# Side-chain edits in a minibinder against a LytTR family regulator

The target was a LytTR family transcriptional regulator from Parabacteroides, possibly a single domain of it. The site comprised a strand and the neighbouring C-terminal helix. All structures and binding effects described here were computed, not measured in a laboratory.

Target sequence: MEILILKENSFVCSHKGGLVTFSYEDLVSIECEKPLIRLRLNEMTISIKTTLCNIENHLDVFFVRVNRQVIVNMKYAIQIISNPKEDRIQLKNGLEYKISERKKRNVRLSFLQYV

Starting binder, 70 residues: MTPAERLHEFLRRLLREAMRFADYILKIIRREEDGSVRIFLLWYTARTDEERSRTFIADPRTGEVRELPQ

Structure prediction before any mutation:
Amino acid sequence: MEILILKENSFVCSHKGGLVTFSYEDLVSIECEKPLIRLRLNEMTISIKTTLCNIENHLDVFFVRVNRQVIVNMKYAIQIISNPKEDRIQLKNGLEYKISERKKRNVRLSFLQYV
Amino acid sequence: MTPAERLHEFLRRLLREAMRFADYILKIIRREEDGSVRIFLLWYTARTDEERSRTFIADPRTGEVRELPQ
Repeated sequence: MEILILKENSFVCSHKGGLVTFSYEDLVSIECEKPLIRLRLNEMTISIKTTLCNIENHLDVFFVRVNRQVIVNMKYAIQIISNPKEDRIQLKNGLEYKISERKKRNVRLSFLQYV
Repeated sequence: MTPAERLHEFLRRLLREAMRFADYILKIIRREEDGSVRIFLLWYTARTDEERSRTFIADPRTGEVRELPQ
């Protein structure tokens, strides 16, 4: 039994046998791992069978796509690490994600702009 | 140009110069608790076996950058 309701400023999902409401601002990152979308919050993760496109339309501008599978809330980003092999973004909850070459400029600008 | 764009362009130019001679470059851009941005560059040149680093503190609201001493 899996429920996801997307409202203007919040979303409602099934969790531990009940319905729970979260603000979009509580999302740290969103991971797509077909057929699931993982909603990463500070202390929990919610997996729901839906698409990234379905949720993207409800996200503010500080949610930035860093690669094909991941959207990051830039307000939770703490550093960007770049070496010859790859660029990575590190978040306050300890998660790290690769930044695709195509997204580097936009991610770097967003990181410097959104606090 | 916005302050963020100015800061991004400064870093791009600095990195481009280092890439002309460095064999390895590490860059770390970190948000500090006071709202400033710390930028750490480390590069290695194999021909001379030299490792160097530079650290900057930037204000993302103004685009101003200062370099910290080594």

Each variant was built from and compared with the reference, the best design up to that point. Edited positions always belong to the binder.

## 1. A4V, I25L and R30I

A4, in helix 1, lay against target L112 and Q113. In strand 1, I25 grazed target S82 to P84, and R30 hydrogen-bonded to target Q79. With these edits, the binder may well bind far less avidly. No reliable pose emerged, and no single edit could be blamed.

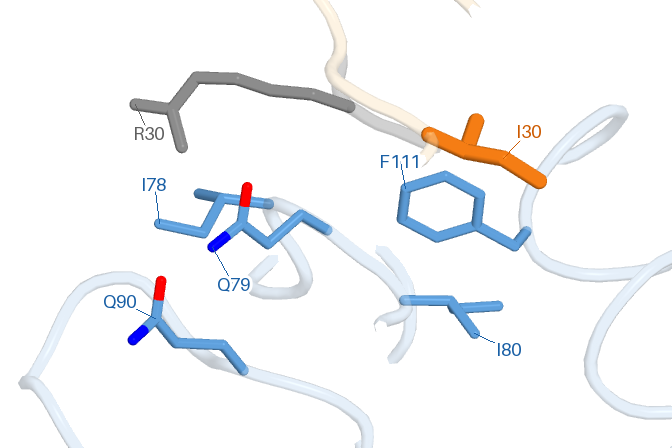
R30I overlaid near target Q79, I80 and F111, with the old side chain gray, the new one orange and target residues blue. Here and below, any dashes link polar atoms that lie close in one sampled model; some don't hold up in repeat predictions, and the text doesn't count them.

## 2. E5K

E5, in helix 1, only brushed target L109. Relative to the reference, E5K made the predicted interaction neither stronger nor weaker. Lysine brushed the same residue, suggesting that charge mattered little at this peripheral position.

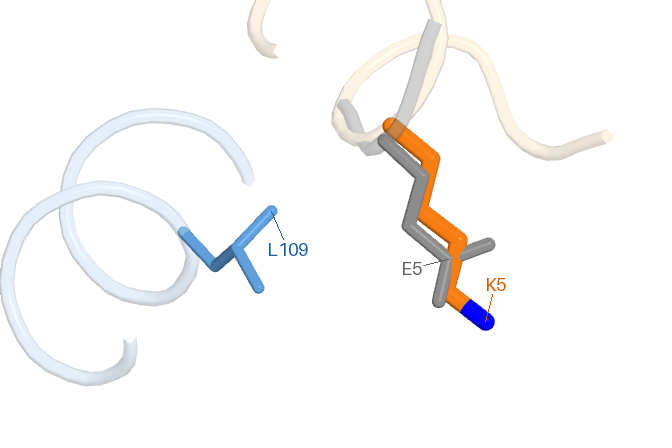
E5K beside target L109.

## 3. P60Q

The loop residue P60 made marginal contact with target L112. After P60Q, the binder was predicted to bind much more loosely. It adopted another pose, with Q60 against target I3 and L6. Proline restricts backbone motion and may have held the loop in a useful shape.

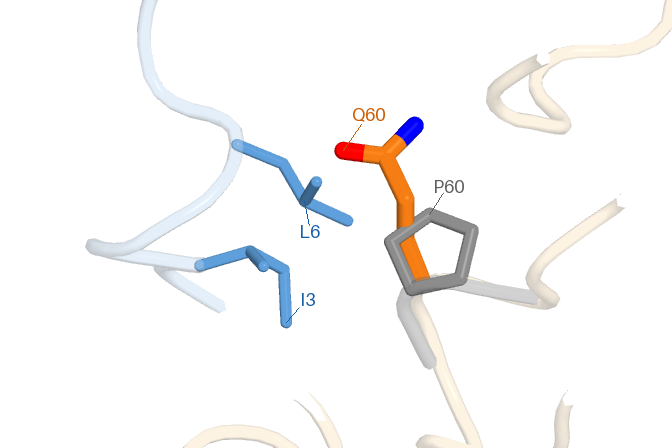
P60Q in an overlay with target I3 and L6.

## 4. K27F, R30G and R31Y

In strand 1, K27 paired its backbone with target S82, and R30 bonded to target Q79. R31 paired with target I78 and hydrogen-bonded to the backbone of target M74, A77, F111 and Y114. All told, the variant was computed to bind far more weakly. The strand moved to target L6 through V12, plausibly because the edits together undermined its original anchoring.

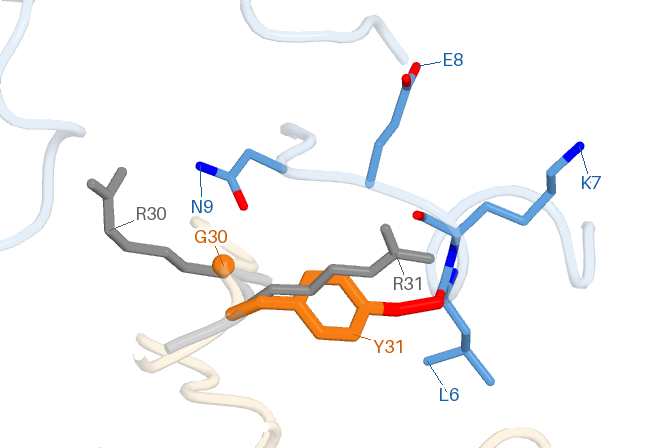
R31Y and R30G in an overlay with target L6, K7, E8 and N9.

## 5. H8E

H8, in helix 1, rested on target R108 and L109. The variant's predicted affinity increased. E8 kept both contacts and formed salt bridges with target R105 and R108, so charge complementarity was the likely cause. H8E was carried forward.

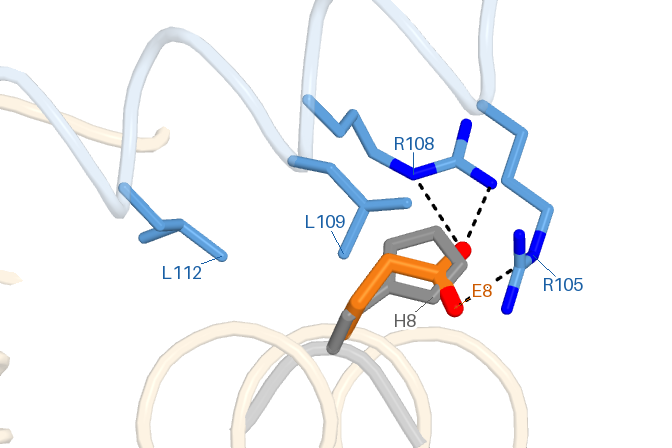
H8E among target R105, R108, L109 and L112.

## 6. A4Y, R30L and R31Y

A4 contacted target L112 and Q113, R30 contacted target I78 and Q79, and R31 held its network of backbone hydrogen bonds. With these edits, the binder was expected to bind far less avidly. It had no dependable pose. Crowding at position 4 or loss of either arginine could have contributed.

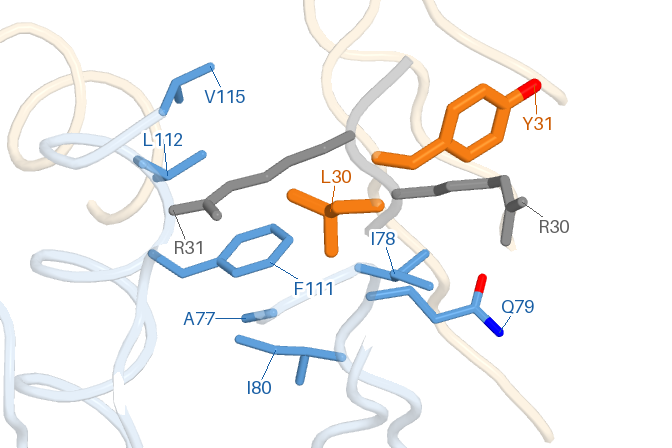
R31Y and R30L in an overlay with target I78, Q79, F111 and nearby residues.

## 7. R31Y

R31 lay against target F111 while bonding to the backbone of target M74, A77, F111 and Y114. R31Y alone made the modelled interaction much weaker. The binder shifted, and Y31 bonded to the backbone of target I5 and L6. A rigid, neutral ring probably could not replace a flexible cation among backbone carbonyls. This edit may also have sufficed to explain variants 4 and 6.

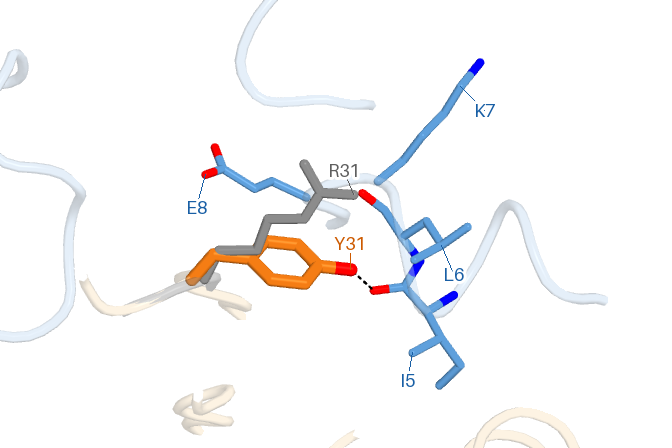
R31Y in an overlay with target I5, L6, K7 and E8.

## 8. L7I, I28F and V37T

L7 in helix 1 and V37 in strand 2 both met target L112, while I28 in strand 1 covered target Q79 and I81. After these edits, predicted binding remained about as before. I7 and F28 kept those contacts, T37 loosened from L112, and binder E8 lost its salt bridge to target R105. These positions appeared tolerant, although opposing effects could have cancelled.

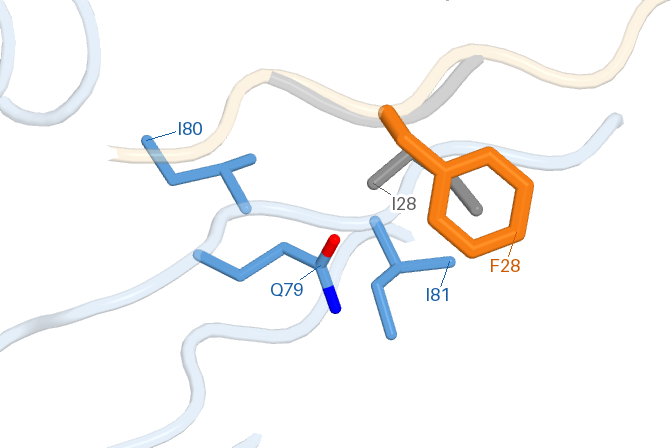
I28F beside target Q79, I80 and I81.

## 9. K27M

K27 paired with target S82 but placed a positive charge near target R108. The K27M variant was computed to bind more strongly. Methionine preserved the backbone pairing and presumably relieved the repulsion. K27M joined H8E in the reference.

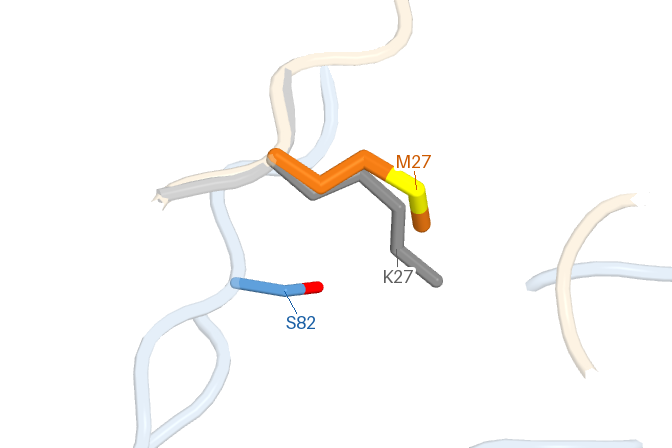
K27M beside target S82.

## 10. R31K

R31 bonded to the target backbone and lay against target F111 and V115. Predicted affinity was essentially maintained with lysine. K31 reached the same backbone groups and also rested on target A77, suggesting that either long, cationic donor suited the site. Binder R30 lost its hydrogen bond to target Q79 at no evident cost. The reference was unchanged.

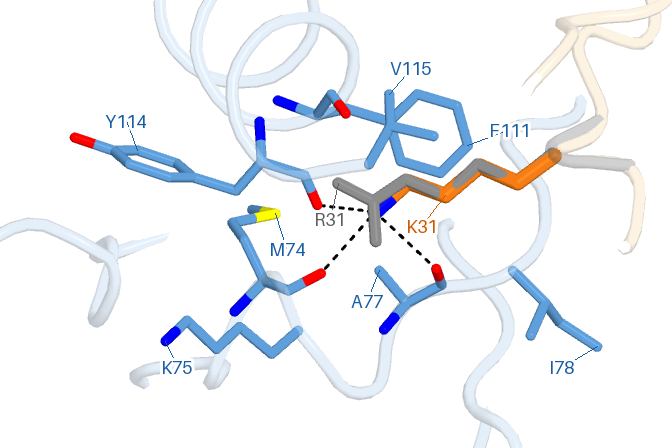
R31K among target M74, A77, I78, F111, Y114 and V115.

## 11. G35M

G35, in strand 2, scarcely reached target V115. With G35M, the binder may well bind just as before. Methionine settled against V115, but extra contact at the target's chain end apparently added little.

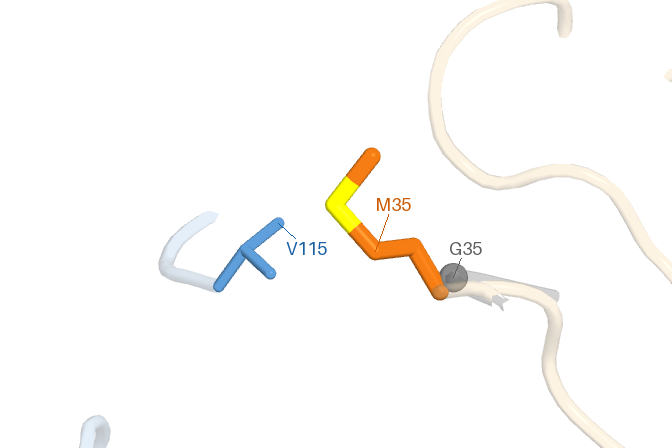
G35M beside target V115.

## 12. E8Q

E8 formed salt bridges with target R105 and R108 and contacted target L109. E8Q made the predicted interaction much weaker. Q8 stayed against L109 and bonded to its backbone, but both salt bridges disappeared. Because glutamine is similar in size, and histidine had also fared worse than glutamate, the negative charge appeared decisive.

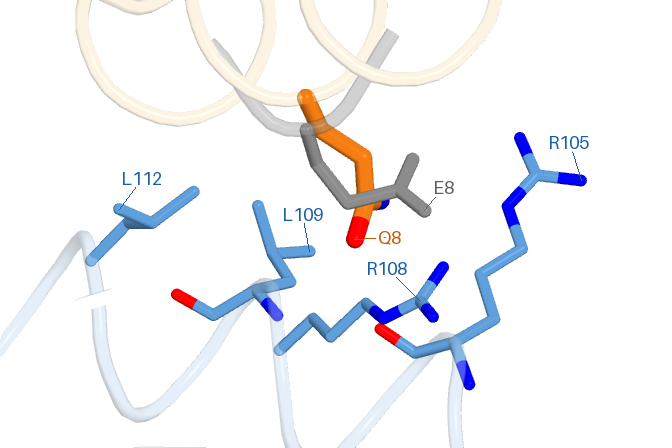
E8Q among target R105, R108, L109 and L112.

## 13. M19E

M19, in helix 1, had no persistent target contact. After M19E, the binder was expected to bind about as before. E19 also stayed clear of the target, probably too distant for its charge to help.

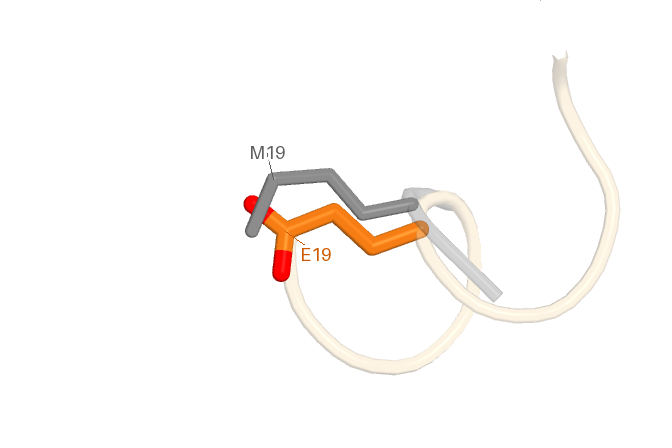
M19E, with no target residue near enough to be drawn.

## 14. L11A, L26K and R31K

L11, in helix 1, skimmed target R108 and L112, and L26, in strand 1, skimmed target I81 and S82. R31 held its backbone network. All told, the variant was predicted to bind more strongly. A11 lost contact, K26 lay against target I81, and K31 preserved the network. Binder E8 and M27 also regained packing against target R108 and S82, respectively. Since R31K alone had changed little, the gain probably involved L11A, L26K or the combination. All three edits were carried forward.

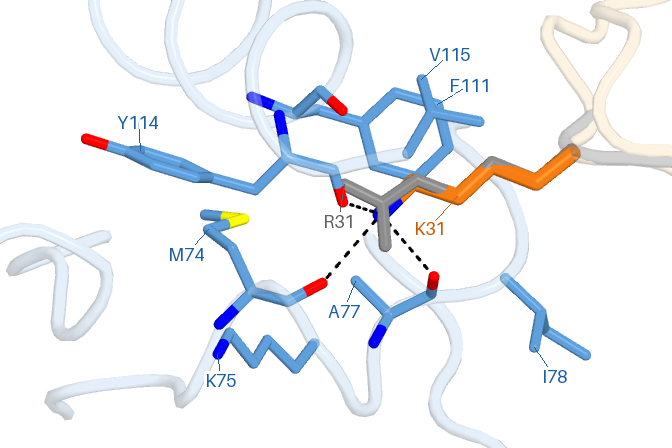
R31K among target M74, A77, I78, F111, Y114 and V115.

## 15. E5N, L15Y and I29Y

In helix 1, E5 now rested on target L109, and L15 grazed target S82. I29, in strand 1, paired with target I80 and contacted target R108 and F111. The variant's computed affinity was roughly maintained. N5 kept its contact, Y15 remained peripheral, and Y29 added packing on I80. Binder E8, M27 and R30 each lost some packing, perhaps offsetting any gain.

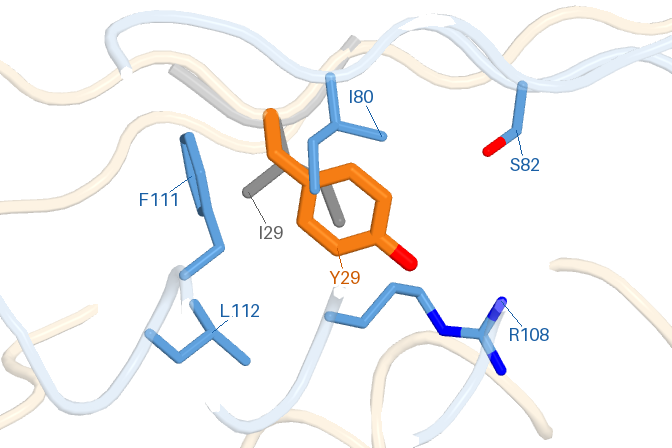
I29Y among target I80, S82, R108, F111 and L112.

## 16. R30Q

R30 lay against target Q79 and hydrogen-bonded to it. With R30Q, the binder may well bind about as avidly. Glutamine retained both interactions, suggesting that positive charge was unnecessary here. The reference stood.

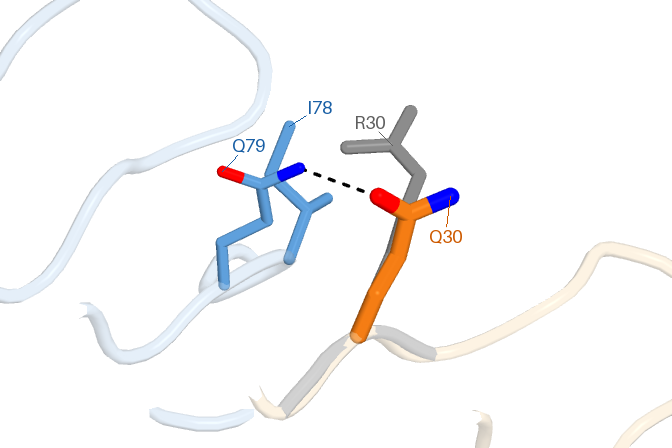
R30Q beside target I78 and Q79.

## Final design and target preferences

Variant 14 was the best overall, carrying H8E, L11A, L26K, M27 in place of K27, and R31K. Its interface was modelled with confidence, and it was predicted to bind far better than the starting design.

Final binder: MTPAERLEEFARRLLREAMRFADYIKMIIRKEEDGSVRIFLLWYTARTDEERSRTFIADPRTGEVRELPQ

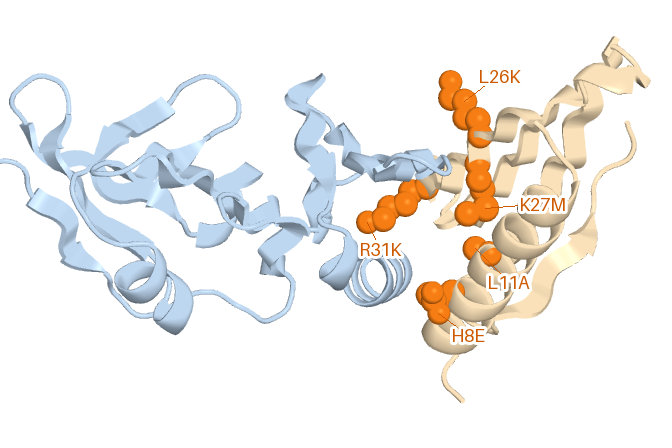
The final complex, with the target pale blue, the binder pale orange and side chains that differ from the start as orange spheres.

The predictions favored a strand whose positions 27, 29 and 31 paired with the backbone of target S82, I80 and I78. Position 31 called for arginine or lysine to reach the surrounding backbone carbonyls. Near target R105 and R108, the preference was for glutamate at position 8 and neutral methionine over lysine at position 27. Nonpolar residues at positions 4, 7, 29 and 37 covered target F111 and L112, while position 30 accepted arginine or glutamine opposite target Q79.

Added bulk or altered charge at the periphery brought little predicted benefit. The predictions argued most strongly against tyrosine at position 31, neutralizing E8 and replacing P60 with glutamine.